The target is a NYN domain-containing protein from Fischerella thermalis: MLKTQQKQQEILVSIYWDLQNVFLNQELVNLLLAFVKSQGQIVDKKVYYNSLVLHQAAEKKNLQNLGFSCIDVPCVLKNSADNQIKSDLIDDVHKHQSPNIVILVSGDGDFANSVSVLRQLGKKVIVRGDS

The starting design is an antibody Fv, numbered sequentially along each chain: VH: QVQLQQSGPGLVKPSGTLSLTCAVSGASITSGYYYSWVRQSPGRGLEWIGGILFGVSTNYSPSLKSRVTMSVDQPKNQFSLHLTSVTAADTAVYYCAREGKQGSYWGQGTLVTVSS VL: DIQLTQSPSSLSVSVGDRVTITCRASQAINYNLAWYQQKPGKAPKLLLYAADVLLSGVPSRFSGSGSGTDFTLTISSLQPEDFATYYCQHLGNNNFFGGGTKVEIK

Here is the predicted structure of the unmutated complex.
Amino acid sequence: MLKTQQKQQEILVSIYWDLQNVFLNQELVNLLLAFVKSQGQIVDKKVYYNSLVLHQAAEKKNLQNLGFSCIDVPCVLKNSADNQIKSDLIDDVHKHQSPNIVILVSGDGDFANSVSVLRQLGKKVIVRGDS
Amino acid sequence: QVQLQQSGPGLVKPSGTLSLTCAVSGASITSGYYYSWVRQSPGRGLEWIGGILFGVSTNYSPSLKSRVTMSVDQPKNQFSLHLTSVTAADTAVYYCAREGKQGSYWGQGTLVTVSS
Amino acid sequence: DIQLTQSPSSLSVSVGDRVTITCRASQAINYNLAWYQQKPGKAPKLLLYAADVLLSGVPSRFSGSGSGTDFTLTISSLQPEDFATYYCQHLGNNNFFGGGTKVEIK
Repeated sequence: MLKTQQKQQEILVSIYWDLQNVFLNQELVNLLLAFVKSQGQIVDKKVYYNSLVLHQAAEKKNLQNLGFSCIDVPCVLKNSADNQIKSDLIDDVHKHQSPNIVILVSGDGDFANSVSVLRQLGKKVIVRGDS
Repeated sequence: QVQLQQSGPGLVKPSGTLSLTCAVSGASITSGYYYSWVRQSPGRGLEWIGGILFGVSTNYSPSLKSRVTMSVDQPKNQFSLHLTSVTAADTAVYYCAREGKQGSYWGQGTLVTVSS
Repeated sequence: DIQLTQSPSSLSVSVGDRVTITCRASQAINYNLAWYQQKPGKAPKLLLYAADVLLSGVPSRFSGSGSGTDFTLTISSLQPEDFATYYCQHLGNNNFFGGGTKVEIK
């Protein structure tokens, strides 16, 4: 039986990366992963890519080897990656083992409503863009 | 079927602007494929100029970045290349292309000569 | 900038030969490499991407290998239609091409 409050301080971190909007060379990928690990224990590591675009399809191979869940969004509709990320965020924050910190890597900033909802649920939300 | 049809002048004066247009038929340029411009000069190999993913990103070759722009005319389903301050070194066959795992589609090529 | 160095620059070969073309990147590019075939007067044709993934409709005698900096295109048994110039290309923010390898009839 564990009675200590120290186990309640475990910080769970999830990352959601829109590869279409934010391209990182390997050095920057390594820095991103180091940053994510510095925030807590990683419970979700997701990248959203378009398999119709050759350089994204090729980079998926590398990111999968780095332990990302690679979600293909080969949709013809504008903002389809954003919509998939928003859907996954809703599902993930209602899990039994939900993240305390949500890291969004996107360059377009279309997540303002999602960020507000997550903060109302007591989540820390970090938004990283290109540059 | 998907076809890329190039248009634009084949002769440009030095210090002028090279302008080419690629009309896409059989697919929408908003469909999530990457569209690019590539050139090939006589006796040299292929040189990537830049590429565009509509509504997402535009990338240019670092050596040309200060002189190149690409744009999309969505109603016409076309994308264009503009290269300013041209010199004889810019004489080449220019291609537009769409590359994807579903297929490789290239325009017919346009020889652009920069006359001195 | 990433520089791609192809070797050899040309090959004289016979139908049925095994052909090996190499592409070396100046820095690590993981799997982000494509191979193209170009015949005289024609636009280039994509053969492979992600170092070793063959496009649909490309004959199985073509294969690719490598990761990081050293990549190889192999034609297991050259056919008459395979005489062409072959280019590697880095796939990324900068899509530089290699210098090409001309495969000619002996």

All structures and binding changes here come from a model's assessment of each variant, not from measurement.

The first variant is heavy Y33S/Y34F/V56L with light Y49L. Heavy Y33 and Y34, in CDR-H1, cover target L52, V53 and H55, heavy V56 rests on target Q20, and light Y49 reaches target L54 from the framework. The prediction for this variant is strongly detrimental, and the model cannot place the antibody reliably. Removing two aromatic rings from target leucines probably costs hydrophobic packing, though the four changes cannot be separated.

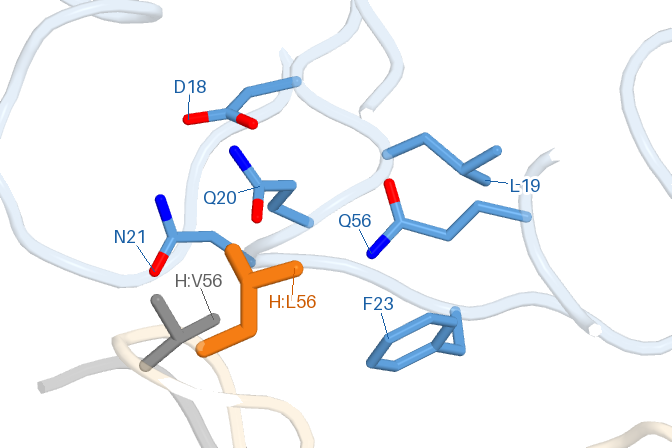
Heavy V56L, overlaid on the earlier pose near target Q20, N21 and F23, with the old side chain gray, the new one orange and target residues blue. The close-ups each come from a single predicted structure, whose polar contacts are dashed; a bond that most other predictions lack is treated as absent in the text.

Heavy G32E changes a CDR-H1 glycine whose backbone hydrogen-bonds to target N50. The modelled interface is far less stable afterwards, with no dependable pose. The loop may need glycine's small size or backbone freedom to approach the target this closely.

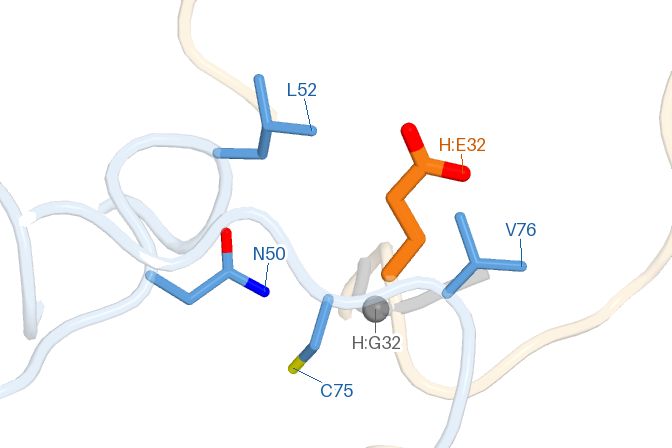
Heavy G32E beside target N50, L52, C75 and V76.

Next comes heavy K101L with light D52F/L91H/G92Y. Heavy K101 lies against target S51, light D52 forms a salt bridge with target K61, light L91 contacts target L54 and H55, and light G92 grazes that histidine. Once these changes are in, the antibody is predicted to bind far more weakly. Its placement is uncertain, but losing the charge pair and crowding CDR-L3 are both plausible causes.

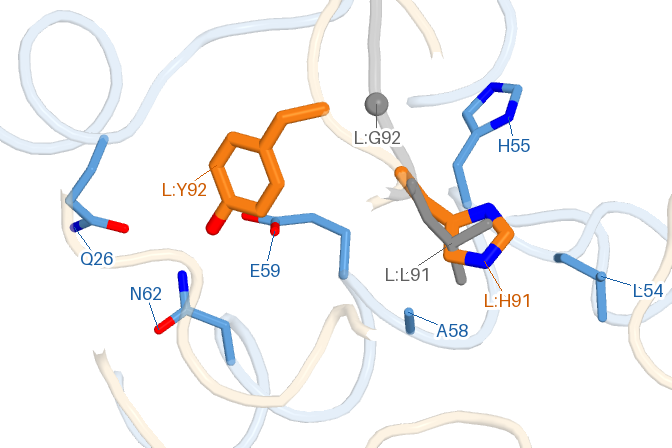
Light L91H/G92Y, overlaid on the earlier pose near target L54, H55 and A58.

In heavy L53F/V56P/S57Y/Q102Y, three changes fall in CDR-H2. There L53 touches target Q20 and V53, V56 also meets target Q20, and S57 has no lasting contact, while heavy Q102 in CDR-H3 brushes target L52. The computed verdict is destabilizing for binding. Heavy F53 keeps target V53 and heavy Y102 settles on target L52, but target Q20 is left with a glancing touch from heavy Y57. Heavy Y34 also loses target V53, and heavy E99 loses target L54, suggesting that the changes together disturb neighbouring packing.

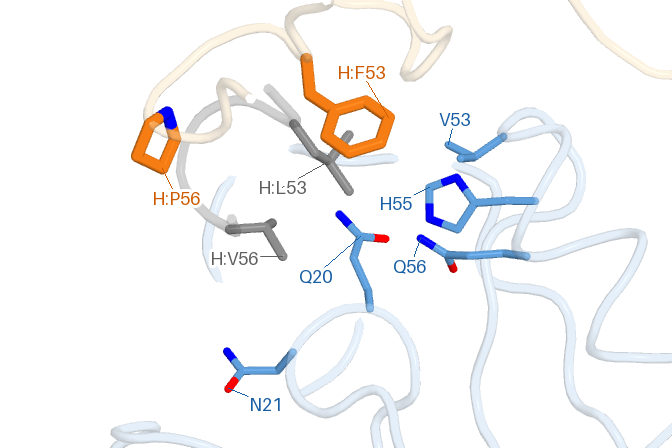
Heavy L53F/V56P near target Q20, N21 and V53.

Heavy T30S/S57A/K101R with light N95P involves fewer contacts: heavy T30 skims target V76, heavy K101 meets target S51, and the other two have no regular partner. This variant is predicted to be inconsequential, so the starting design remains the current lead. Heavy R101 gains a hydrogen bond to target S51 while heavy Y34 slips off target V53, and the two effects may cancel.

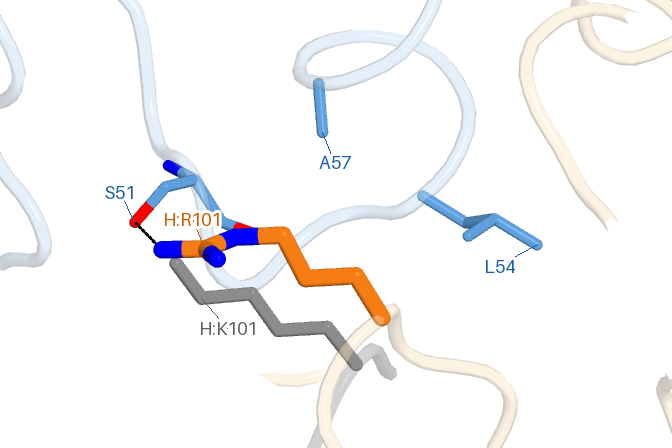
Heavy K101R with target S51, L54 and A57.

Light D52V replaces only the CDR-L2 aspartate that pairs with target K61. The resulting interface is expected to be much less stable, and no convincing pose emerges. Valine cannot complement the lysine's charge, so this single change points to the salt bridge as an anchor, consistent with the earlier variant containing light D52F.

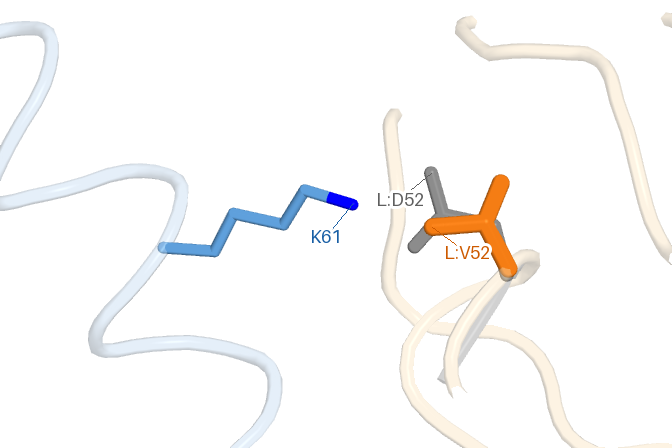
Light D52V, overlaid on the earlier pose beside target K61.

Heavy S31G removes a CDR-H1 side chain at a position that only grazes target L52 and V76. With glycine there, predicted binding is neither tighter nor weaker, and the change is not kept. The faint contact with target L52 survives, so the serine seems to contribute little.

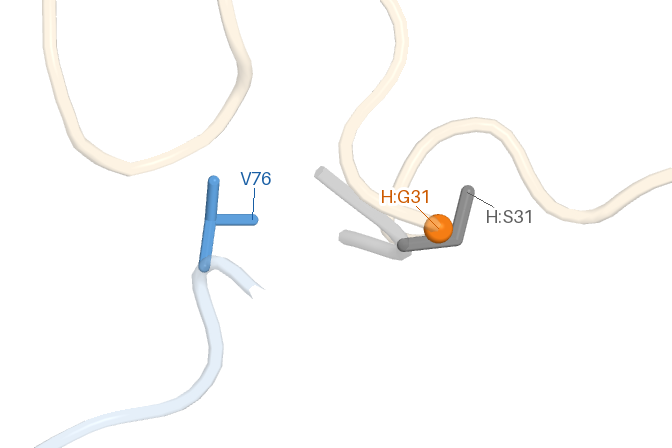
Heavy S31G beside target V76.

Heavy S31M/S57T with light Y31D/Y49R combines two peripheral serines with two engaged tyrosines. Light Y31, in CDR-L1, lies along target K61 and N62 and hydrogen-bonds to N65, while light Y49 covers target L54. The model's verdict is severely destabilizing, with no trustworthy placement. Aspartate probably cannot span the helix surface as tyrosine does, and arginine may be a poor partner for leucine, although neither is tested alone.

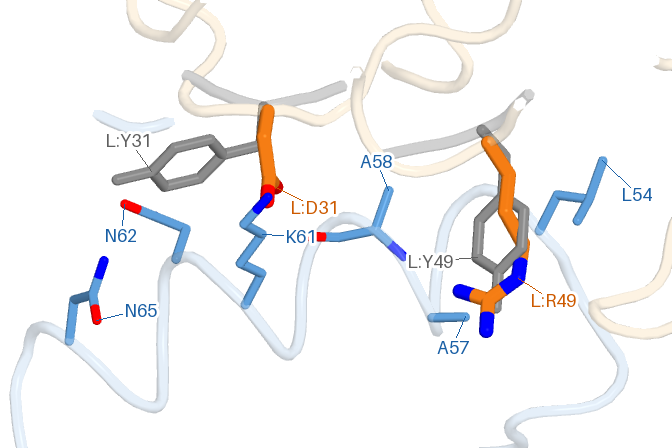
Light Y31D/Y49R, overlaid on the earlier pose near target L54, K61, N62 and N65.

Light L91Y enlarges the CDR-L3 leucine that sits against target L54 and H55. The variant comes out as highly detrimental in the prediction, and its contacts cannot be read with confidence. The likely explanation is a snug space that suits leucine better than a rigid, polar ring, which would also fit the variant containing light L91H.

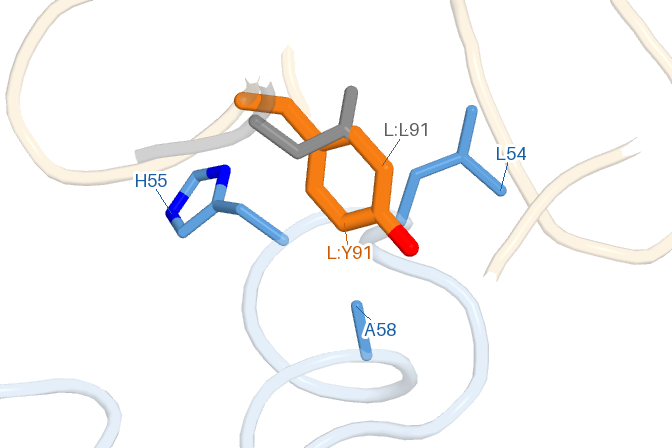
Light L91Y, overlaid on the earlier pose near target L54, H55 and A58.

Heavy G32A/G55A with light Y31N/N93V revisits the glycine bonded to target N50 and the tyrosine spanning target K61, N62 and N65. Heavy G55 has no consistent contact, and light N93 just reaches target F23. After these changes the computed interface is far less stable, and the pose is unresolved. Even a methyl group may be too much at heavy 32, but shortening light Y31 could equally be responsible.

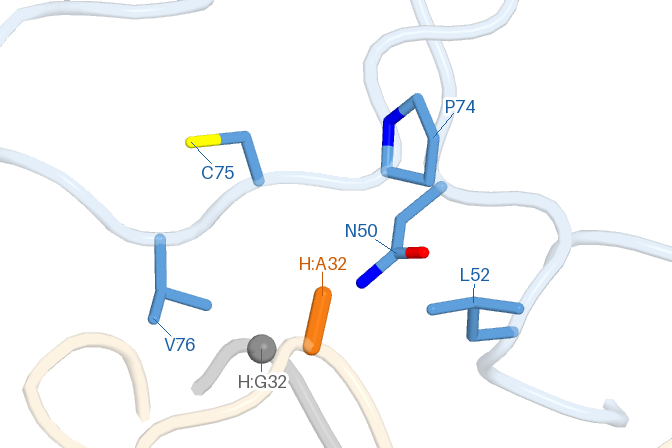
Heavy G32A near target N50, L52 and V76.

Heavy Y34P with light N30Y/Y31T/A50P alters four contacting residues. Heavy Y34 covers target V53 and H55, light N30 hydrogen-bonds to target Q26 and touches N62, and light Y31 lies alongside. Light A50 meets target A58 and bonds through its backbone to target K61. With all four introduced, the antibody becomes a much weaker binder in the model, without a reliable pose. The prolines may distort their loops, on top of the loss of two contacting rings.

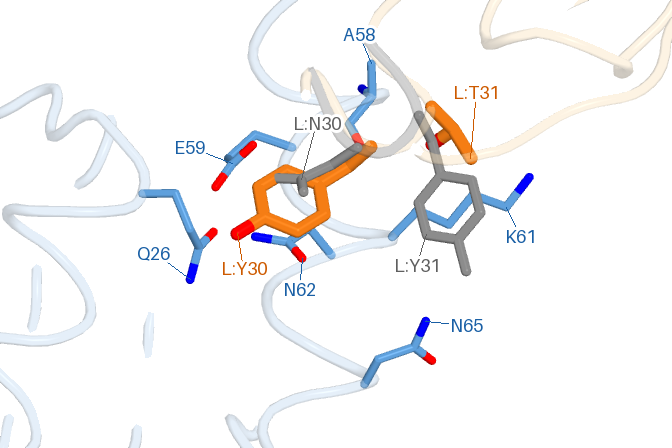
Light N30Y/Y31T, overlaid on the earlier pose near target Q26, K61, N62 and N65.

Light N93E puts an acid at the CDR-L3 position that brushes target F23. The predicted verdict is stabilizing for binding, and this variant becomes the current lead. The glutamate touches that phenylalanine just as lightly, so the contacts do not explain the gain.

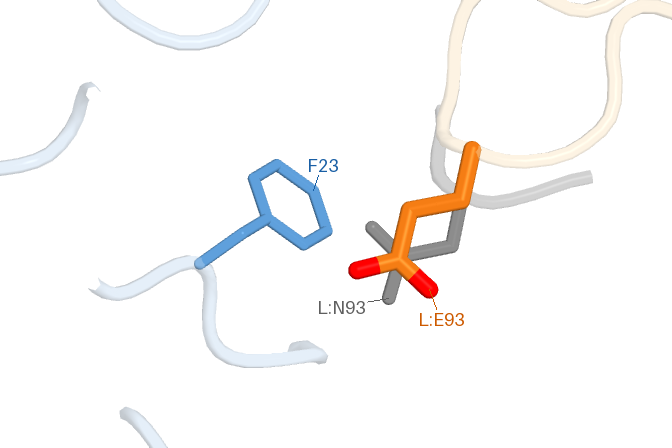
Light N93E beside target F23.

On that background comes heavy T30S/Y35W/L53I with light N32G. In the current lead, heavy T30 skims target V76, heavy Y35 has no stable contact, and heavy L53 touches target Q20, V53 and V76. Light N32 hydrogen-bonds to the side chain and backbone of target E59. The model rates the variant as beneficial, and all four changes are carried forward.

Heavy I53 now concentrates on target V53, while heavy S30 and W35 add no contacts. Light G32 merely grazes target A58, and the backbone of light G92 gains a hydrogen bond to target H55, though light L46 and Y49 lose their respective contacts with target L54 and A57. Removing the asparagine may let the light chain settle differently against the helix, but no single change can take the credit.

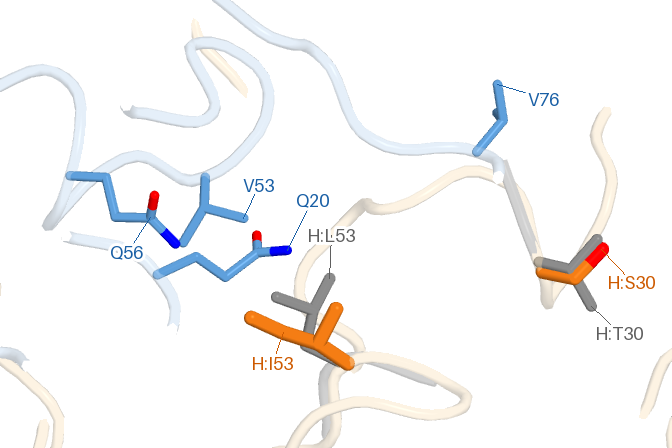
Heavy T30S/L53I with target Q20, V53, Q56 and V76.

Heavy S31G/K101P with light N30V/N94Y follows. Heavy S31 lightly touches target L52, C75 and V76, and heavy K101 now only brushes target S51 and L54. Light N30 contacts target Q26 and N62, hydrogen-bonding to the former, and light N94 has no steady partner. Once these changes are introduced, the antibody is predicted to bind more tightly, making this the current lead.

Heavy P101 nestles against target L52 and L54, and light L46 regains the latter. Light V30 keeps both neighbours without the hydrogen bond, heavy G31 stays marginal, and light Y94 finds no lasting contact. The light G92 bond to target H55 goes, as does packing between light E93 and target F23. Better burial of the two target leucines plausibly outweighs these losses, though the changes are only assessed together.

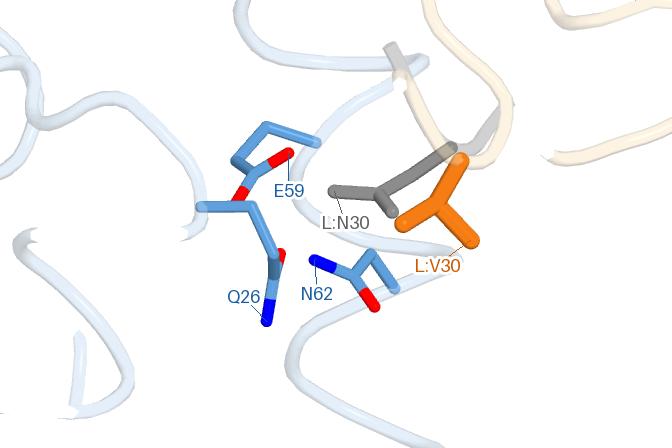
Light N30V near target Q26, E59 and N62.

The best design overall carries heavy T30S/S31G/Y35W/L53I/K101P and light N30V/N32G/N93E/N94Y. It has a confidently modelled interface and is predicted to bind far better than the start: VH: QVQLQQSGPGLVKPSGTLSLTCAVSGASISGGYYWSWVRQSPGRGLEWIGGIIFGVSTNYSPSLKSRVTMSVDQPKNQFSLHLTSVTAADTAVYYCAREGPQGSYWGQGTLVTVSS VL: DIQLTQSPSSLSVSVGDRVTITCRASQAIVYGLAWYQQKPGKAPKLLLYAADVLLSGVPSRFSGSGSGTDFTLTISSLQPEDFATYYCQHLGEYNFFGGGTKVEIK

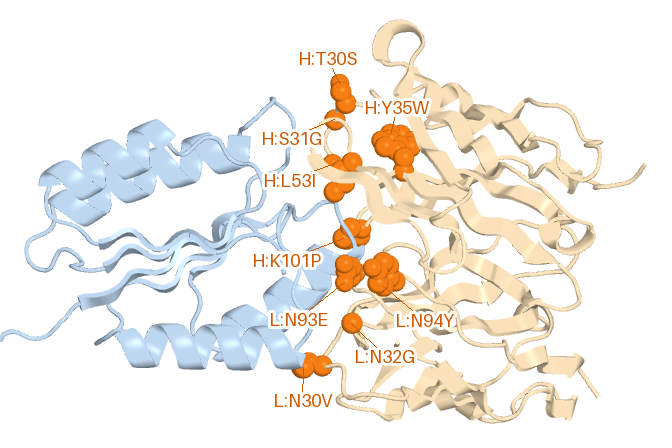
The final complex, with the target pale blue, the antibody pale orange and side chains that differ from the start as orange spheres.

Against this target, the predictions favor hydrophobic cover over target L52 through H55, where a loop runs into a helix. That means aromatic rings at heavy 33 and 34 and light 49, with nonpolar side chains such as heavy I53 and P101 and light L46 and L91. Further along the helix, they favor aspartate at light 52 opposite target K61, a small residue at light 50, and tyrosine at light 31 reaching target N65. Glycine at heavy 32 preserves the backbone bond to target N50, while valines at heavy 56 and light 30 meet target Q20 and Q26, respectively.

The clearest things to avoid, each shown by a single change, are glutamate at heavy 32, a hydrophobic replacement for the acid at light 52, and a bulky ring at light 91. The case for keeping the tyrosines rests on combined changes and is less certain. Glutamate at light 93 is favored for no evident structural reason, and the hydrogen bonds of light N30 and N32 can be given up in variants whose predicted binding improves.